# Changing a minibinder against a Cercospora thioredoxin domain-containing protein

The starting design is a 63-residue helical minibinder, set against a thioredoxin domain-containing protein from Cercospora.

Target sequence: MAVELENKKQYDELIASTPTVIVFAHANYTANSRTFKSHFNSVAEEKSADGKVAFAWYDAFDADDVNAELVVRTFPAYFVFQDGKRTKSVLSSLANPKQLDADVAELVG

Starting design: QSIEEIAREIAAEIMAGEEKHTEVDVEEFVKALVKLMRKRGIEVSEEDVEAVRRFAEKYLPLF

Computed backbone of the complex, before any changes:
Amino acid sequence: MAVELENKKQYDELIASTPTVIVFAHANYTANSRTFKSHFNSVAEEKSADGKVAFAWYDAFDADDVNAELVVRTFPAYFVFQDGKRTKSVLSSLANPKQLDADVAELVG
Amino acid sequence: QSIEEIAREIAAEIMAGEEKHTEVDVEEFVKALVKLMRKRGIEVSEEDVEAVRRFAEKYLPLF
């Protein structure tokens, strides 16, 4: 199951404690972000049980401190963190269901 | 500075980062805009929310 991050404290704790995390930046006012959220949640439901990748998301206007850290201006966007380091940033039109599927397949193995 | 003028400035900040032809839900945009205004210390009454909504309805079709 995907975890909603409500603030920077939750974000920092997740990144620090989890070997591989995908964090999705969401804004509910765009259709693209709402569509991506549905797919993100489906992938999280399918792939979280392996224990290899944690899935988290945040609403950029609720968790604005997280968004200030990641500086996201176009939604959706997502980021891959491995061992506490951001290893991939996927922004704008590149943040789509097909790209997520490919990235997850690579991370899960 | 009126509530509408403040809303216009912040809305411009939000939309400057968005790609052209982005489909925007007006009600969800108003919610996001009001949240950001309040986090910046701006008092936004329920009457102000209606003013912000009226502004957003005119503003968003231009983008």
């Amino acid at each position: 199951m995907a975890v909603e991050l409500e603030n920077k404290k939750q974000y920092d704790e997740l990144i620090a404690s989890t070997p591989t995390v995908i964090v999705f930046a969401h804004a509910n006012y765009t259709a693209n972000s709402r569509t991506f959220k549905s797919h993100f949640n489906s992938v999280a439901e399918e792939k979280s049980a392996d224990g290899k990748v944690a899935f988290a998301w945040y609403d950029a206007f609720d968790a604005d401190d997280v968004n200030a850290e990641l500086v996201v201006r176009t939604f959706p966007a997502y980021f891959v963190f491995q061992d506490g380091k951001r290893t991939k940033s996927v922004l704008s039109s590149l943040a789509n269901p097909k790209q997520l599927d490919a990235d997850v397949a690579e991370l899960v193995g | 500075q009126s509530i509408e003028e403040i809303a216009r400035e912040i809305a411009a900040e939000i939309m400057a980062g968005e790609e052209k032809h982005t489909e925007v839900d007006v009600e969800e945009f108003v919610k996001a805009l009001v949240k950001l205004m309040r986090k910046r210390g701006i008092e936004v009454s329920e009457e102000d929310v209606e003013a912000v909504r009226r502004f957003a309805e005119k503003y968003l079709p231009l983008f």

The structures and binding effects described here may be plausible, but all are computed, not measured.

The binder's first two helices and their connecting loop gather around the target's Tyr29 and Phe61. Binder Ile14 and Ala32 touch both rings, Val24 and Phe29 meet Tyr29, and Leu36 meets Phe61. Binder Glu18 and the Asp25 backbone hydrogen-bond to target Tyr29, and Glu28 to target Asn28. Binder Lys35 and Lys39 form salt bridges with target Asp62 and Asp64, respectively.

Each trial changes the best design so far and is compared with it.

## Trial 1: A32V

Claim: A32V makes a better binder than the starting design. Agree or disagree?

Prediction: Agree, it binds better. In helix 2, Ala32 touched target Tyr29 and Phe61, whereas Val32 rests against Phe61 alone. Binder Ile14 leaves Phe61, and Lys39 switches its hydrogen bond from the target's Asp62 backbone to Phe61's. The contacts offer no clear explanation, though valine may fill the space beside the ring better. A32V is carried forward.

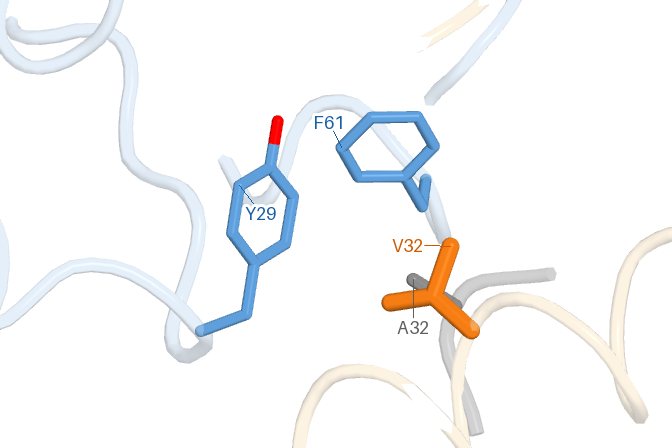
A32V beside target Tyr29 and Phe61, with the old side chain gray, the new one orange and target residues blue. Here and below, any dashes link polar atoms that lie close in one sampled model; a bond that most other predictions lack is treated as absent in the text.

## Trial 2: E18M/E23Q/V24L

What does E18M/E23Q/V24L do to affinity for the target?

Prediction: It reduces it greatly. In the binder's loop, Met18 still touches target Tyr29 but loses glutamate's hydrogen bond to it and the contact with Thr74. Gln23 loses the backbone pairing with target Ala31, while Leu24 stays against Tyr29. The lost bonds may matter, but no single change can be blamed.

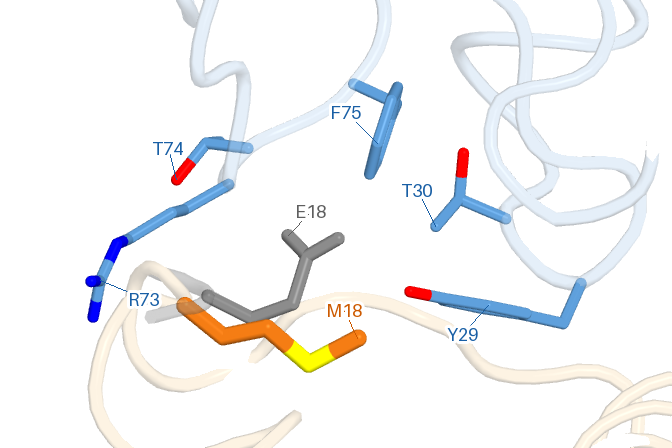
E18M with target Tyr29, Thr30, Arg73, Thr74 and Phe75.

## Trial 3: I14D

What would you expect I14D to do to the strength of binding?

Prediction: Weaken it severely. Ile14 in helix 1 lay against target Tyr29; Asp14 only grazes Phe61, and binder Met15 now meets both rings. A charged carboxylate probably suits this aromatic patch poorly.

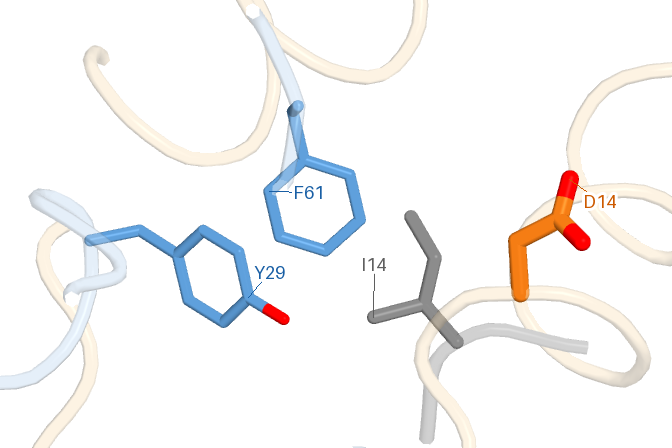
I14D beside target Tyr29 and Phe61.

## Trial 4: E18I/E19L/E28H

Is E18I/E19L/E28H a gain, a loss or neutral for binding?

Prediction: A large loss. The three binder glutamates hydrogen-bonded to target Tyr29, Ser92 and Asn28, respectively, and isoleucine and leucine side chains cannot make such bonds. The variant has no reliable placement, so its contacts are unknown.

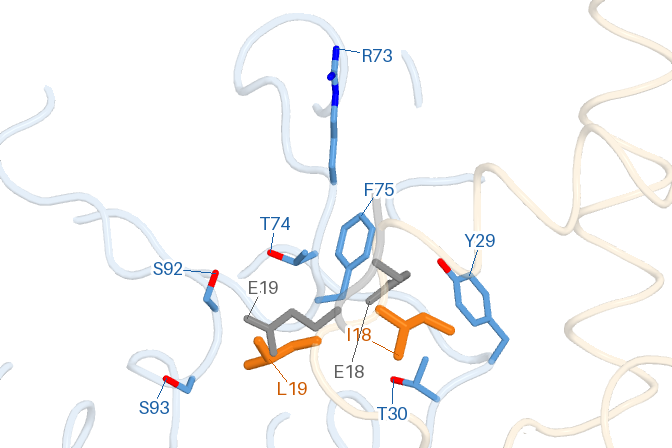
E18I/E19L with target Tyr29, Thr30, Arg73 to Phe75, Ser92 and Ser93.

## Trial 5: E28K/K39F

Does E28K/K39F help or harm binding?

Prediction: It harms it badly. In helix 2, Glu28 bonded to target Asn28, and Lys39 paired with target Asp64. One change reverses a charge and the other removes one. Either could be responsible, and the modelled complex is too uncertain to say more.

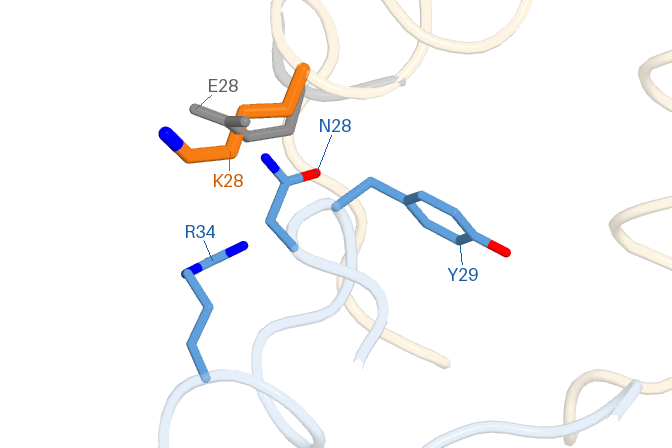
E28K with target Asn28, Tyr29 and Arg34.

## Trial 6: I14V

In your view, is I14V a gain or a loss for binding?

Prediction: Seemingly neither. Val14 keeps isoleucine's contact with target Tyr29 and adds Phe61, while binder Glu18 and Glu19 stop resting against target Tyr29 and Thr74, respectively. A smaller branched, nonpolar side chain appears tolerated, but the change is not kept.

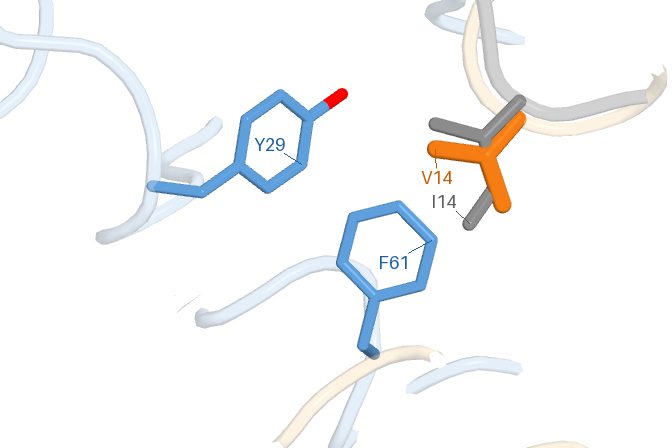
I14V beside target Tyr29 and Phe61.

## Trial 7: E18F/E19Y/E23F

Claim: E18F/E19Y/E23F binds better than the best design so far. Agree or disagree?

Prediction: Disagree; it binds far worse. These loop glutamates bonded to target Tyr29, Ser92 and, backbone to backbone, Ala31. With rings in their place, no dependable binding arrangement emerges. Lost polar bonds or a crowded loop could explain it.

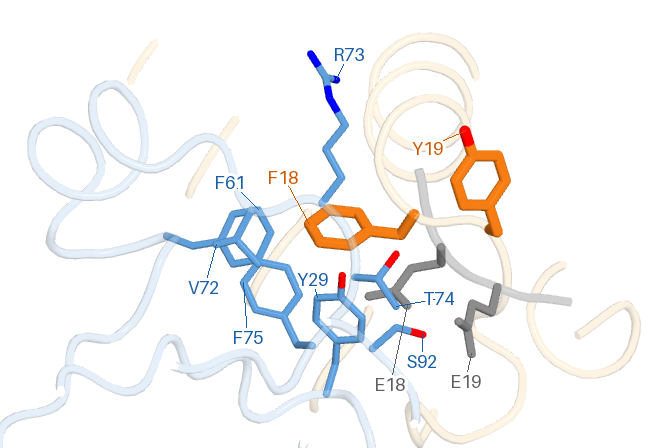
E18F/E19Y, laid onto the earlier design's pose, with target Tyr29, Phe61, Val72 to Phe75 and Ser92.

## Trial 8: E18Y/I42V

How does E18Y/I42V affect affinity?

Prediction: It leaves it about the same. Tyr18 preserves glutamate's contacts with target Tyr29 and Thr74, including the Tyr29 hydrogen bond, and adds Thr30 and a bond to the Phe75 backbone. Binder Lys35 gains a bond to the target's Phe61 backbone. Perhaps offsetting this, binder Gly17 and Glu19 lose their bonds to target Thr74 and Ser92. Loop position 42 makes no lasting target contact either way. Neither change is kept.

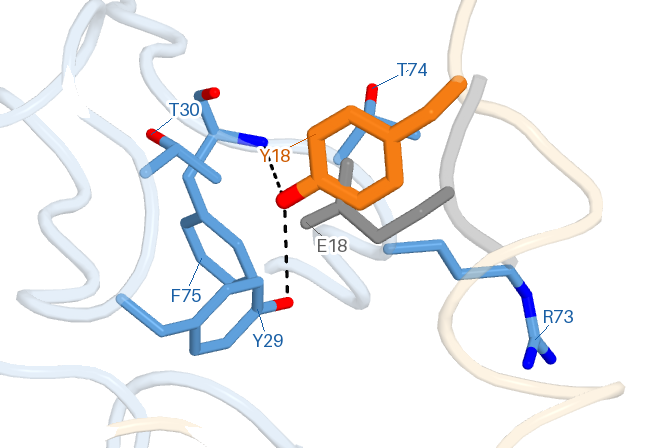
E18Y with target Tyr29, Thr30, Arg73, Thr74 and Phe75.

## Trial 9: I14V/E18Y

What, if anything, should I14V/E18Y do to binding strength?

Prediction: Strengthen it. Val14 stays against target Tyr29, and Tyr18 makes the same exchange of contacts as in trial 8. Tyrosine offers both a ring for packing and a hydroxyl for bonding. Since I14V alone was neutral, the gain seems to need Tyr18. The contacts do not explain the difference from trial 8: valine may make room for the ring, or I42V may have hidden a benefit. Both changes are carried forward.

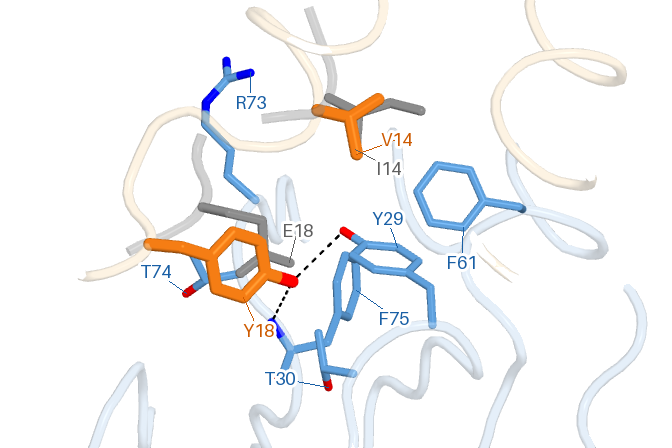
I14V/E18Y with target Tyr29, Thr30, Phe61 and Arg73 to Phe75.

## Trial 10: F29Y/K35H

Label F29Y/K35H as gain, loss or neutral for binding.

Prediction: Loss, and a large one. In helix 2, binder Phe29 lay against target Tyr29, while Lys35 engaged target Phe61 and Asp62. The variant cannot be placed with confidence. An added hydroxyl may fit poorly, and shorter, mostly neutral histidine is unlikely to preserve the Asp62 salt bridge.

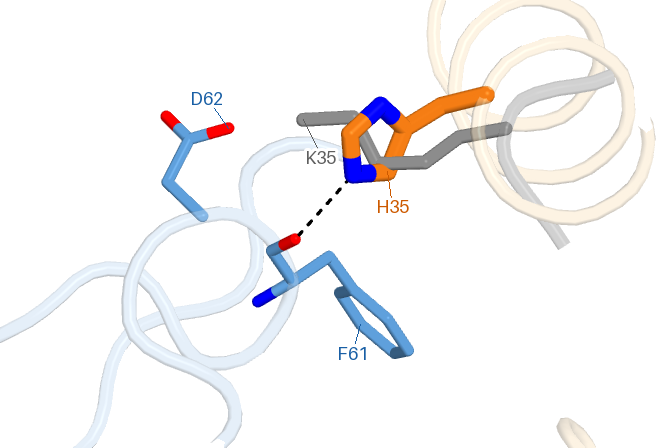
K35H beside target Phe61 and Asp62.

## Trial 11: D25N/L36S

Tell me plainly whether D25N/L36S helps or harms binding.

Prediction: It harms it greatly. Loop residue Asp25 paired its backbone with target Tyr29, and Leu36 in helix 2 covered target Phe61. Asparagine removes a charge and serine removes nonpolar bulk. Their effects cannot be separated, and the variant's position is uncertain.

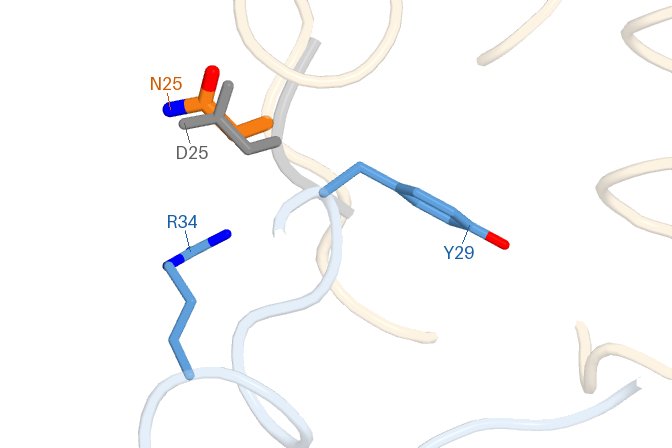
D25N near target Tyr29 and Arg34.

## Trial 12: E57R/Y59W/L62N

Would you call E57R/Y59W/L62N a gain or a loss for binding?

Prediction: Seemingly a gain. Binder positions 57 and 59 in helix 3, and 62 in the tail, have no persistent target contact before or after. Contacts therefore cannot explain the result; an effect on the binder's fold or overall charge is possible. All three changes are carried forward.

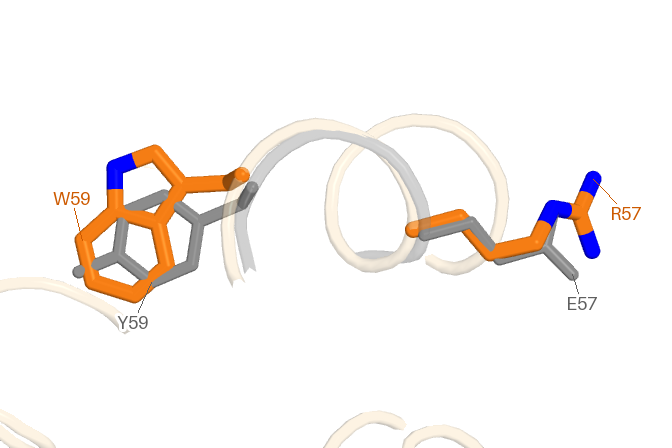
E57R/Y59W, with no target residue close enough to draw.

## Trial 13: D25Q

Claim: D25Q improves on the best design so far. Agree or disagree?

Prediction: Disagree; it binds far worse. Gln25 retains the backbone pairing with target Tyr29 and even adds a hydrogen bond and packing with target Arg34, so the contacts do not account for the drop. Aspartate's charge, also removed in trial 11, may suit the nearby arginine or steady the binder's loop.

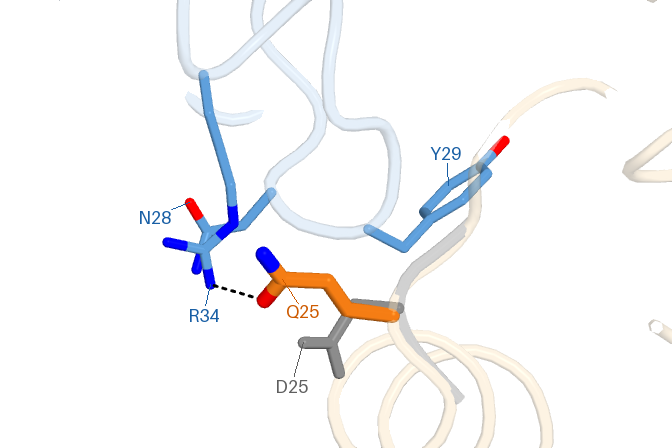
D25Q with target Asn28, Tyr29 and Arg34.

## Trial 14: V14Y/V24E

What does V14Y/V24E do to affinity?

Prediction: It reduces it sharply. Both valines touched target Tyr29; now Tyr14 meets Phe61 and Glu24 merely brushes Arg34. The binder shifts, its Met15 backbone bonding to target Tyr29 and Arg73, while Tyr18 loses Tyr29 and Thr30. Added bulk, added charge or both probably disrupt the fit around target Tyr29.

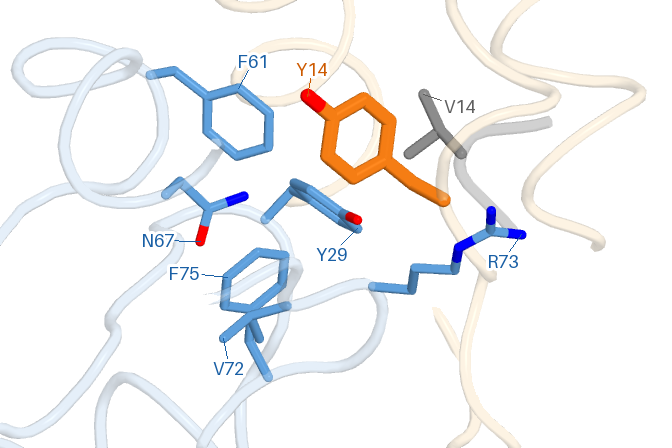
V14Y with target Tyr29, Phe61, Asn67, Val72, Arg73 and Phe75.

## Trial 15: V14W/M15Y/V24Y

How would you expect V14W/M15Y/V24Y to affect binding strength?

Prediction: It weakens it greatly. Large aromatics replace two valines that touched target Tyr29 and a helix 1 methionine that only skimmed it. No trustworthy arrangement results, so crowding is only a plausible explanation.

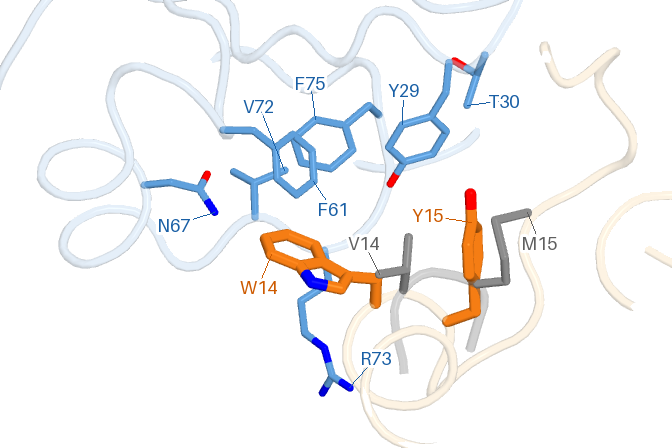
V14W/M15Y with target Tyr29, Thr30, Phe61, Asn67, Val72, Arg73 and Phe75.

## Trial 16: G17E/Y18N

Gain, loss or neutral: where does G17E/Y18N fall for binding?

Prediction: Loss. Loop residue Gly17 hardly reached target Thr74, whereas Glu17 forms a salt bridge with target Arg73. Asn18 bonds to the Arg73 backbone but gives up tyrosine's contacts with target Tyr29, Thr30, Thr74 and Phe75. The new bonds apparently do not compensate.

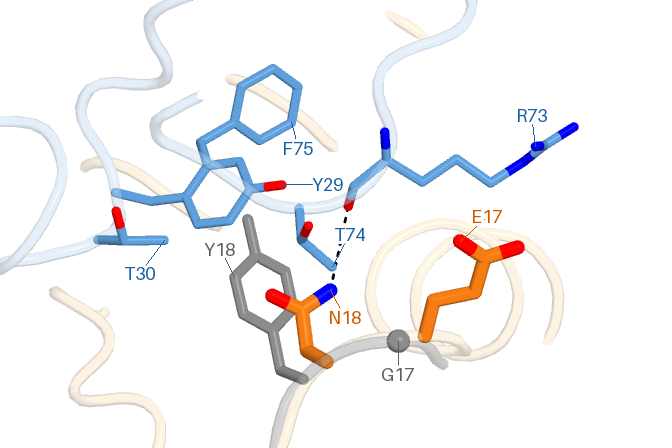
G17E/Y18N with target Tyr29, Thr30, Arg73, Thr74 and Phe75.

## What this target wants from a binder

The best design overall comes from trial 12 and carries I14V/E18Y/A32V/E57R/Y59W/L62N. It is predicted to bind far better than the start, with a confidently modelled interface.

Final design: QSIEEIAREIAAEVMAGYEKHTEVDVEEFVKVLVKLMRKRGIEVSEEDVEAVRRFARKWLPNF

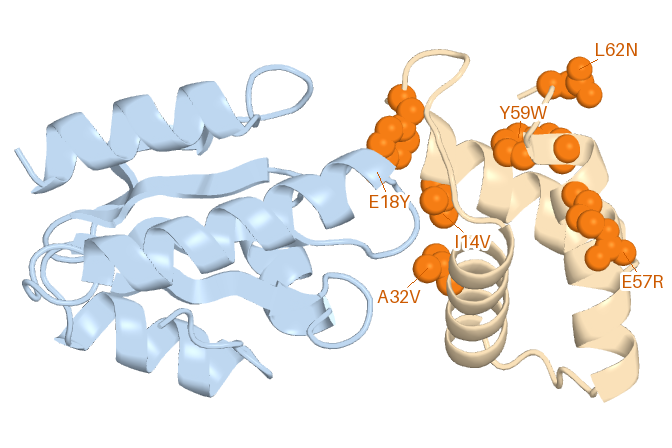
The final complex, with the target pale blue, the binder pale orange and side chains that differ from the start as orange spheres.

The predictions favor a close nonpolar fit around target Tyr29 and Phe61: compact valines at binder positions 14, 24 and 32, with Phe29 and Leu36 alongside. At binder position 18 they favor tyrosine, together with Val14, hydrogen-bonded to target Tyr29 and the Phe75 backbone.

Around this center, they favor keeping binder Asp25, the backbone pairings of positions 23 and 25 with target Ala31 and Tyr29, Glu28's bond to target Asn28, and lysines at 35 and 39 facing target Asp62 and Asp64. The distant Arg57, Trp59 and Asn62 in the binder are supported only as a group.

The clearest changes to avoid are aspartate at binder position 14 and glutamine at 25, each predicted to be very costly alone. With less certainty, since the changes came in combinations, the predictions also disfavor large rings at 14, charge or bulk at 24, replacing Glu28 or either lysine, and any side chain at 18 that gives up the hydrogen bond to target Tyr29.